The starting design is a nanobody modelled against an Activator of Hsp90 ATPase homologue 1/2-like C-terminal domain-containing protein from unclassified Myxococcales.

Target sequence: MAHDSIARPPMKHETLVFERRFRSSPRAVFAAYADVEARARWSAPSDATAVVYSVSDFRVDGVDRFRCGDKTNLQFEGTVRYADIVENERIVYSEVISTTDMKLSVSLVTWEIVPDQTGSRLVVTDQIASFVGDDMIAGSRVGMNAALDNLVALLERAPVPERDVTLR

Starting nanobody: EVQLVESGGGLVQPGGSLRLSCAASDYISNFFTIGWYRQAPGKGREFVAAIVGPGGPVYADSVKGRFTISRDNSKNTVYLQMNSLRAEDTAVYYCAAKLARDVYRRYWGQGTQVTVSS

Predicted starting complex, target first:
């Protein structure tokens, strides 16, 4: 059996920026975050994963606690502390992701929601510090993109139109 | 101790497809990362694709849109579906993983040869 054992890597820092546009209003985008049941659904990156909250207190200085990961073994734990909330406009929080035995990352995350024509523009900025090298940053990037795609799908569900009658 | 056993390599023509398997000696749900690296002759190992933590699959730019990583938890197996293969995909492909309880240790399989040639 071959493996690489490496010393504890140095901290890695990165700013990740995500943007999505919605036909839905800023109020609808904000509400989808504020509703813990909705957030648990859209924030899971895939059907094979789950996010399960044990505590959710969506207010300034409130704390969320959740477990996440593979549905058969929710190995990861998250703690969110809200630093600022401006209804329909902004959500700012710290997030610590860990396993039972190890911290993986600490982030400062900012949601900025602005009106855009008849809908909304969302910018999410994650200033992440990883204790475990680039893997956590890469995982966070793909996870947030998947979660935000789910959020767009949740809010932008429209009837499947018959306008393209050709087979796809 | 984690064992990783790759299979599914072989010779394929350009444009063809191949599916690699990695059987793990531990439950897939116990890994922080599990995925694939490759090493062409005379080159270092390069990242191909992995499932990373709760975030899901990550791909190297050179394989996006052509390769798909997936898993079957009931078989403790991770797959790499490789489509639209090119000569530059020729390499030994290695399964690699880190356990969530010890993210500083990466385990490697023995590798499986993929050759893309006319």
């Amino acid at each position: 059996m071959a493996h690489d054992s490496i010393a504890r890597p140095p901290m890695k820092h990165e700013t990740l920026v995500f943007e999505r546009r919605f036909r839905s209003s800023p109020r609808a985008v904000f509400a989808a975050y504020a509703d813990v049941e909705a957030r648990a659904r859209w924030s899971a990156p895939s059907d094979a994963t789950a996010v399960v909250y044990s505590v959710s207190d969506f207010r300034v200085d409130g704390v969320d606690r959740f477990r996440c990961g593979d549905k058969t073994n929710l190995q990861f734990e998250g703690t969110v502390r809200y630093a600022d909330i401006v209804e329909n406009e902004r959500i700012v929080y710290s997030e610590v992701i860990s396993t039972t035995d190890m911290k993986l990352s600490v982030s400062l995350v900012t949601w900025e929601i602005v009106p855009d024509q008849t809908g909304s523009r969302l910018v999410v900025t994650d200033q992440i510090a990883s204790f475990v090298g680039d893997d956590m940053i890469a995982g966070s990037r793909v996870g947030m993109n998947a979660a935000l795609d789910n959020l767009v799908a949740l809010l932008e569900r429209a009837p499947v139109p018959e306008r393209d009658v050709t087979l796809r | 101790e984690v064992q990783l056993v790759e299979s599914g390599g072989g010779l394929v023509q350009p444009g063809g497809s191949l599916r690699l398997s990695c059987a793990a000696s531990d439950y897939i749900s116990n890994f922080f990362t599990i995925g694939w690296y490759r090493q062409a002759p005379g080159k270092g190992r390069e990242f191909v694709a992995a499932i990373v933590g709760p975030g899901g699959p990550v791909y190297a730019d050179s394989v996006k849109g052509r390769f798909t990583i997936s898993r079957d938890n009931s078989k403790n197996t991770v797959y790499l579906q490789m489509n639209s293969l090119r000569a530059e995909d020729t390499a030994v492909y290695y399964c690699a993983a880190k356990l969530a309880r010890d993210v500083y240790r990466r385990y490697w399989g023995q590798g499986t040869q993929v050759t893309v040639s006319s």

Numbering runs sequentially along each chain, not by an antibody scheme. The binder's Y104, R106 and W108, where CDR3 joins the framework, pair backbone to backbone with the target's N-terminal segment. CDR1 lies against target D70, Q75 and F76, while CDR2 reaches the target helix bearing D135, A138 and V142.

All structures and outcomes here are model-based predictions, untested by experiment.

## Candidate 1: P54->I

Problem: The binder's P54, in CDR2, rests on target C68 and F76. Does P54->I loosen the predicted hold?

Solution: No, the modelled hold is about the same, and proline stays. Isoleucine keeps target C68 and trades F76 for P45, T49 and G69, apparently an even exchange.

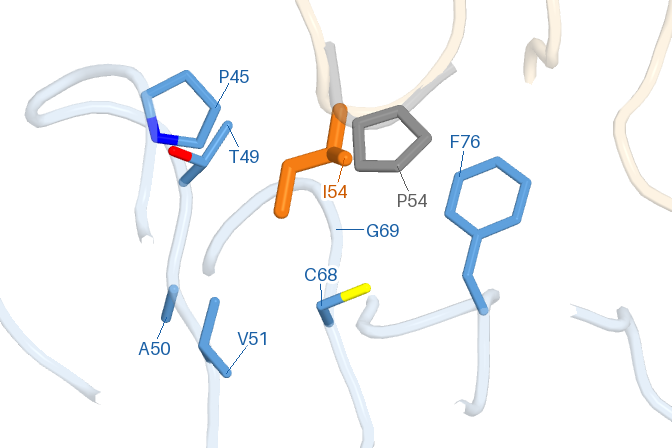
P54->I is shown with the old side chain gray, the new one orange and target residues, including P45, C68 and F76, blue. The close-ups each come from a single predicted structure, whose polar contacts are dashed; the text follows the consensus of the predictions, so the two can differ.

## Candidate 2: R106->Y

Problem: In CDR3, R106 pairs with the backbone of target D4 and forms a salt bridge with target D135. Should R106->Y be expected to bind less or more avidly than the best design so far?

Solution: Far less avidly, by prediction, so arginine stays. Tyrosine loses both interactions and only grazes D135, while binder Y104 slips off target R8 and M102. Arginine probably secures this stretch of CDR3 through a charge pairing that a neutral ring cannot supply.

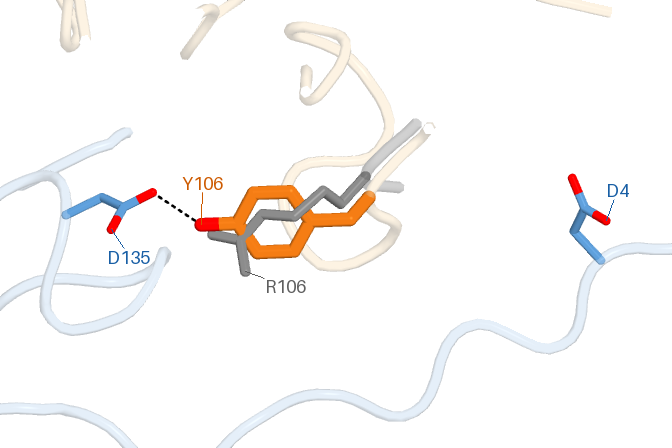
R106->Y is shown with target D4 and D135.

## Candidate 3: S29->Y

Problem: CDR1's S29 lies against target D70 and makes a backbone hydrogen bond to target Q75. What happens to predicted binding with S29->Y?

Solution: Binding is expected to deteriorate, so serine remains. Tyrosine keeps the backbone bond but leans on target N73 instead of D70, and binder Y104 loses target V132. A small side chain may fit this target loop better.

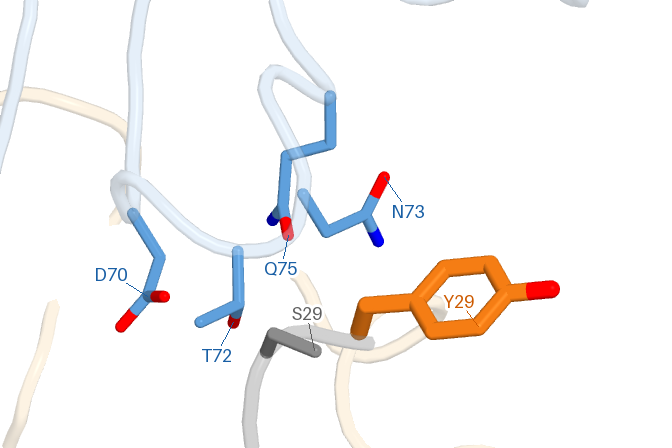
S29->Y appears beside target D70, T72, N73 and Q75.

## Candidate 4: Y104->R

Problem: CDR3's Y104 nestles against target R8, P9, M102 and V132 and hydrogen-bonds to the target backbone at I6 and F131. Is Y104->R a stronger predicted binder?

Solution: No, it is computed to be much weaker and is dropped. Arginine merely brushes target I6 and A7. A flexible, charged chain seems a poor substitute for a ring on this largely nonpolar patch.

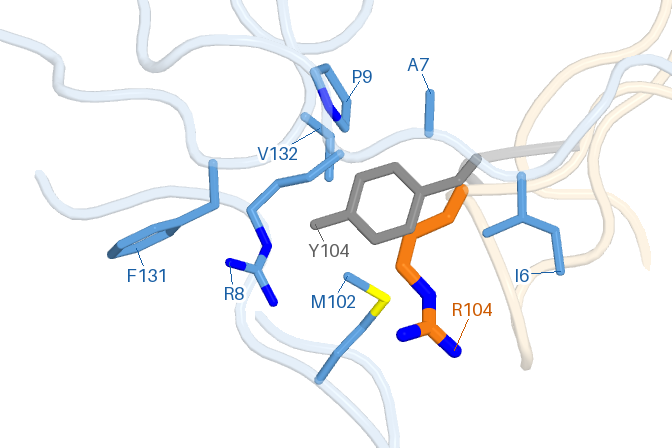
Y104->R is drawn with target I6, R8, P9, M102 and V132.

## Candidate 5: K98->R

Problem: K98, in CDR3, forms a salt bridge with target D135. Does K98->R reduce the modelled hold?

Solution: No, the predicted hold becomes firmer, making this the best design so far. Arginine keeps the bridge and adds a hydrogen bond to the backbone of target V132, while binder A100 gains a backbone bond to target T99. Arginine's broad, charged tip probably helps by serving neighbouring partners at once.

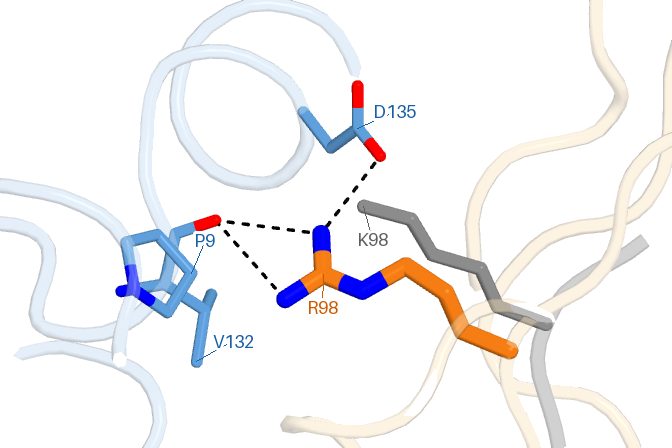
K98->R is shown with target P9, V132 and D135.

## Candidate 6: V103->I

Problem: With R98 in place, CDR3's V103 touches target M102, L104 and V132. Is V103->I predicted to bind less or more avidly?

Solution: Less avidly in the model, so valine stays. Isoleucine loses target L104, and binder A100 loses target Q75 and T99. The extra bulk may nudge the loop out of a snug fit.

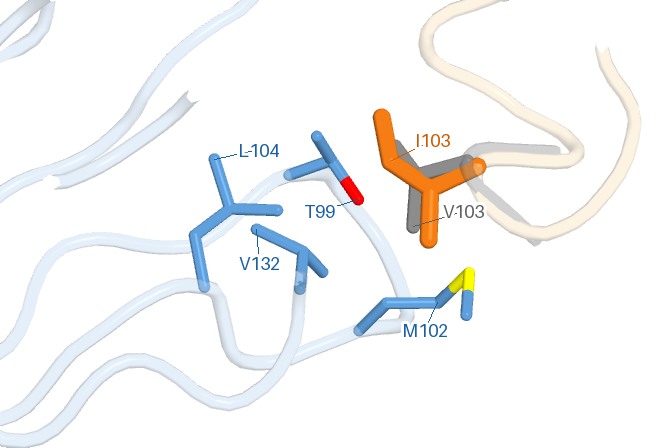
V103->I appears among target T99, M102, L104 and V132.

## Candidate 7: R101->N

Problem: CDR3's R101 only skims target D101 and M102. What does R101->N do to computed binding?

Solution: Predicted binding stays level, and the swap is not kept. Asparagine just grazes target Q75. Neither residue engages firmly, which may be why losing the charge matters little.

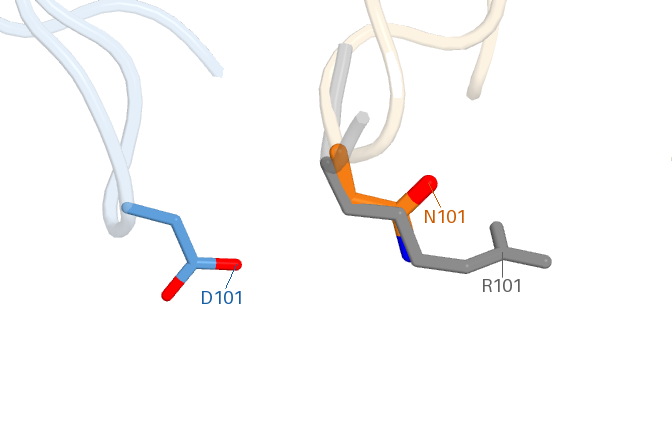
The binder's R101->N is drawn with target D101.

## Candidate 8: R105->L

Problem: CDR3's R105 hydrogen-bonds to target S5. Is R105->L modelled as a stronger binder than the best design so far?

Solution: No, it is predicted to be equivalent, and arginine remains. Leucine rests against target S5, suggesting that simple packing can replace the hydrogen bond.

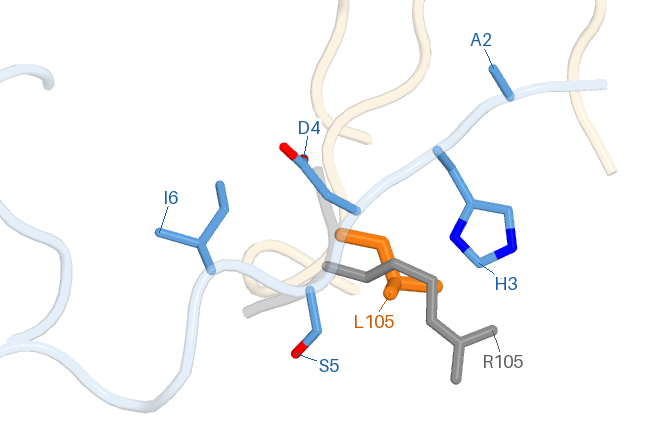
R105->L is shown along target A2 through I6.

## Candidate 9: R105->G

Problem: R105->G removes the binder side chain that bonds to target S5. Does this reduce the expected hold?

Solution: Yes, the predicted hold is reduced, and the swap is discarded. Glycine scarcely reaches target H3 and I6, and binder A100 loses target Q75 and T99. Since leucine is tolerated, the likely cost is lost packing or a floppier backbone rather than lost charge.

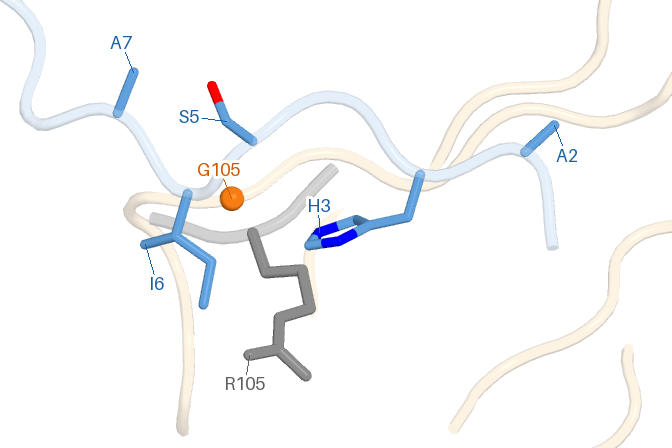
R105->G appears with target H3, S5 and I6.

## Candidate 10: Y104->H

Problem: In the best design so far, Y104 lies on target R8, P9 and M102. Does the model have Y104->H binding less or more avidly?

Solution: About equally avidly, it predicts, so tyrosine stays. Histidine keeps target M102 and pairs with the backbone of target I6, though binder A100 loses its bond to target T99. A smaller aromatic ring apparently suffices where arginine does not.

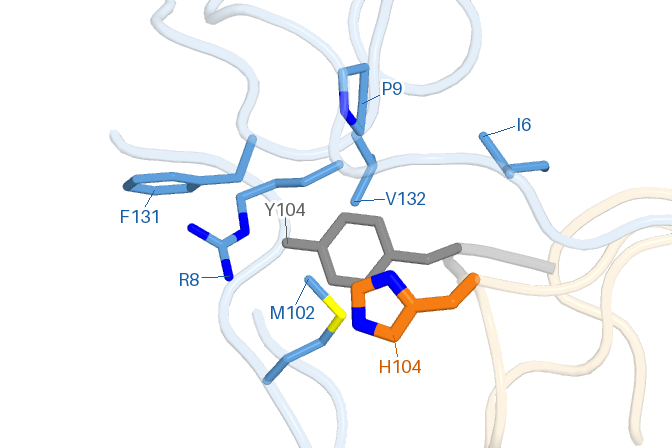
Y104->H is drawn with target I6, R8, P9 and M102.

## Candidate 11: A100->P

Problem: CDR3's A100 touches target Q75 and hydrogen-bonds through its backbone to target T99. How does predicted binding respond to A100->P?

Solution: It deteriorates sharply in the model, so alanine stays. Proline touches T99 without the hydrogen bond, and binder V103 loses target L104, despite some new contacts elsewhere. Proline lacks a backbone NH and restricts loop shape, either of which could explain the loss.

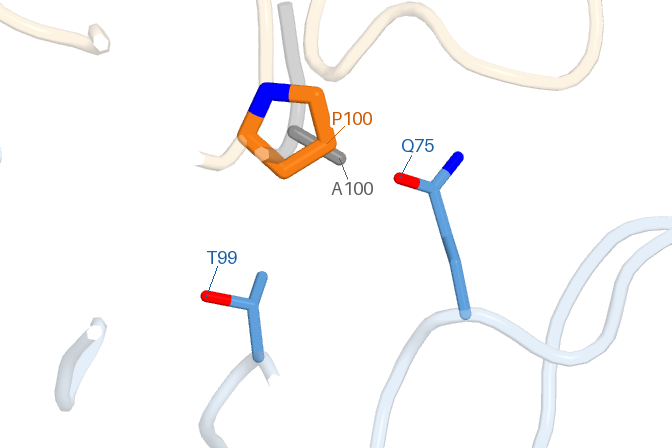
A100->P is shown with target Q75 and T99.

## Candidate 12: Y104->V

Problem: Y104->V puts a short, branched side chain where the binder's ring meets target R8, P9 and M102. Is this a stronger binder by prediction?

Solution: No, it is modelled as weaker and is set aside. Valine retains only target P9. Together with the arginine and histidine results, this suggests that a flat ring matters more than nonpolar character alone.

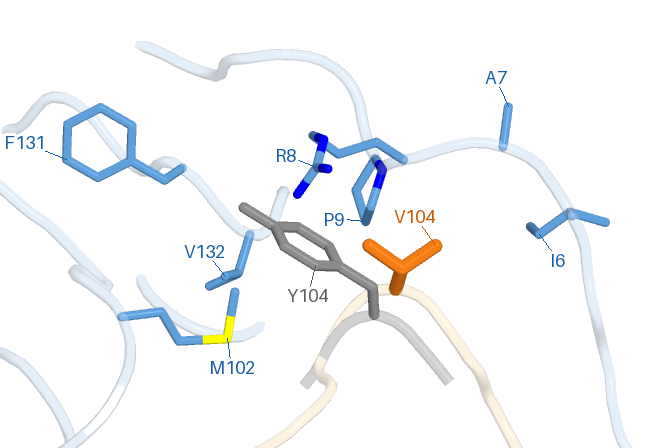
Y104->V appears beside target R8, P9, M102 and V132.

## Candidate 13: R101->K

Problem: The binder's R101 has only glancing contact with target D101 and M102. Does R101->K weaken the computed hold?

Solution: No, the predicted hold is essentially unaffected, and arginine stays. Lysine keeps the charge and hardly meets target M102, as would fit a peripheral position.

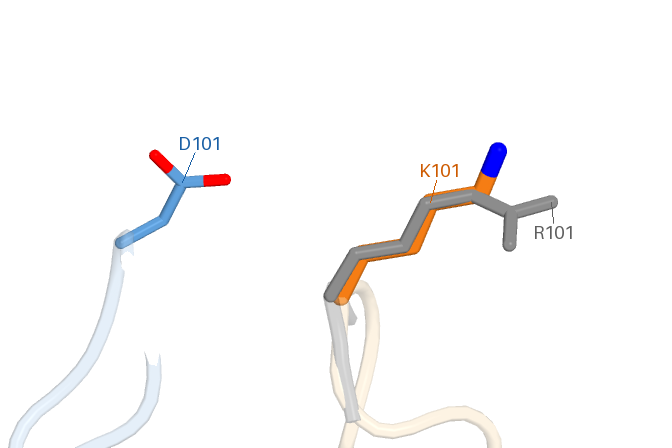
The binder's R101->K is shown with target D101.

## Candidate 14: G53->F

Problem: G53, in CDR2, makes only faint contact with target F76. Is G53->F expected to bind less or more avidly?

Solution: More avidly, the model predicts, and F53 joins R98 in the best design so far. The new ring settles against target F76, binder P54 gains target G69, and binder N30 makes a backbone bond to target Q75. Phenylalanine probably covers nonpolar surface that glycine leaves open.

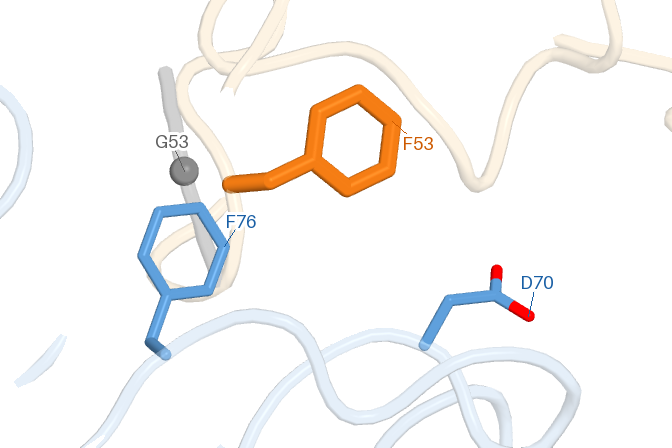
G53->F is drawn with target D70 and F76.

## Candidate 15: R105->K

Problem: The binder's R105 now leans on target H3. What happens to modelled binding with R105->K?

Solution: Binding is expected to stay level, so the design is unchanged. Lysine also leans on H3. Like leucine, and unlike glycine, it seems to supply enough side chain to lie along the target strand.

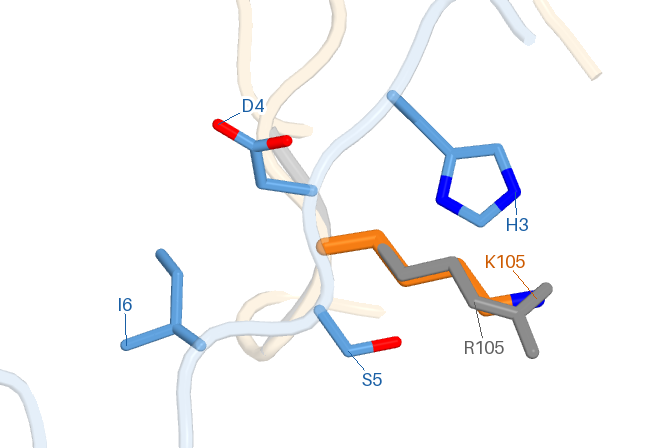
R105->K appears along target H3 through I6.

## Candidate 16: T33->A

Problem: CDR1's T33 sits against target D135. Does T33->A give a stronger predicted binder?

Solution: No, a weaker one by prediction, so threonine stays. Alanine hardly reaches D135. Although other contacts form, binder S29 and N30 lose their backbone bonds to target Q75, and S29 its bond to target T72. Threonine may help position CDR1 as a whole.

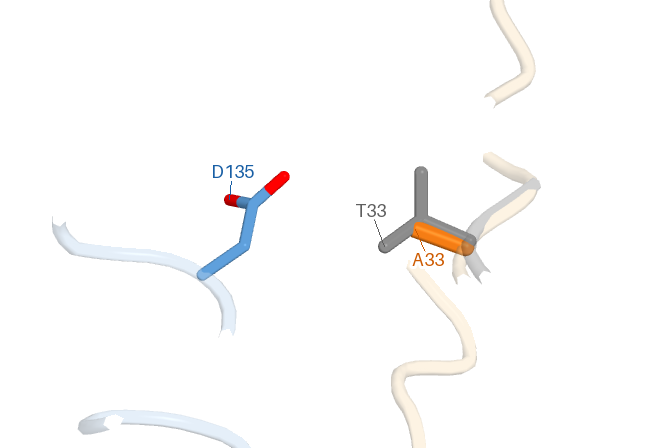
T33->A is shown with target D135.

## Candidate 17: R101->K

Problem: With F53 present, the binder's R101 has no lasting contact with the target. Does R101->K reduce the predicted hold in this setting?

Solution: No, the modelled hold is much the same, and arginine remains. Lysine only brushes target M102, again suggesting that this side chain contributes little.

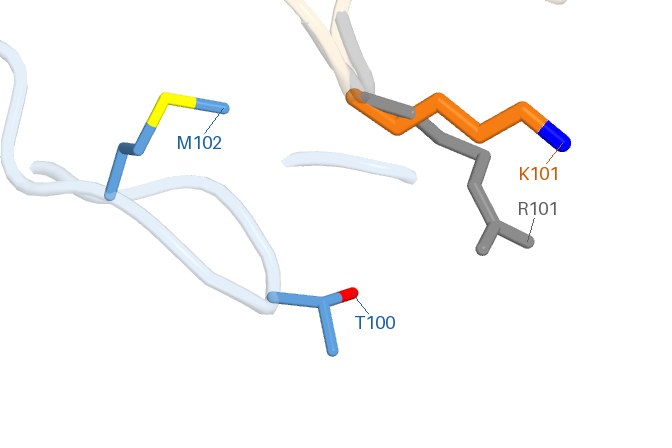
R101->K is drawn with target T100 and M102.

## The resulting design

The best design overall carries G53->F/K98->R. It is predicted to bind far better than the start, and its interface is modelled with confidence.

Final sequence: EVQLVESGGGLVQPGGSLRLSCAASDYISNFFTIGWYRQAPGKGREFVAAIVFPGGPVYADSVKGRFTISRDNSKNTVYLQMNSLRAEDTAVYYCAARLARDVYRRYWGQGTQVTVSS

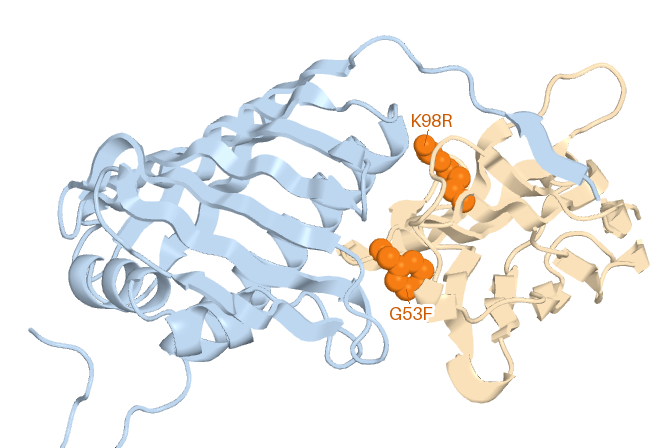
The whole final complex shows the target in pale blue and the binder in pale orange, with the side chains from G53->F/K98->R as orange spheres.

## What this target wants

The predictions favor a binder that surrounds target D135 with arginines at 98 and 106 and threonine at 33, while keeping its backbone paired with the target's N-terminal segment. They also favor aromatic rings on the binder: phenylalanine at 53 against target F76, and tyrosine or histidine at 104 against target M102.

Compact binder residues are preferred at S29, A100 and V103. Binder position 105 accepts arginine, lysine or leucine, position 54 accepts proline or isoleucine, and position 101 is indifferent to the swaps tried.

The binder swaps that the predictions warn against most are tyrosine at 106, arginine at 104 and proline at 100. They also discourage added bulk at 29 or 103, and trimming to alanine at 33, valine at 104 or glycine at 105.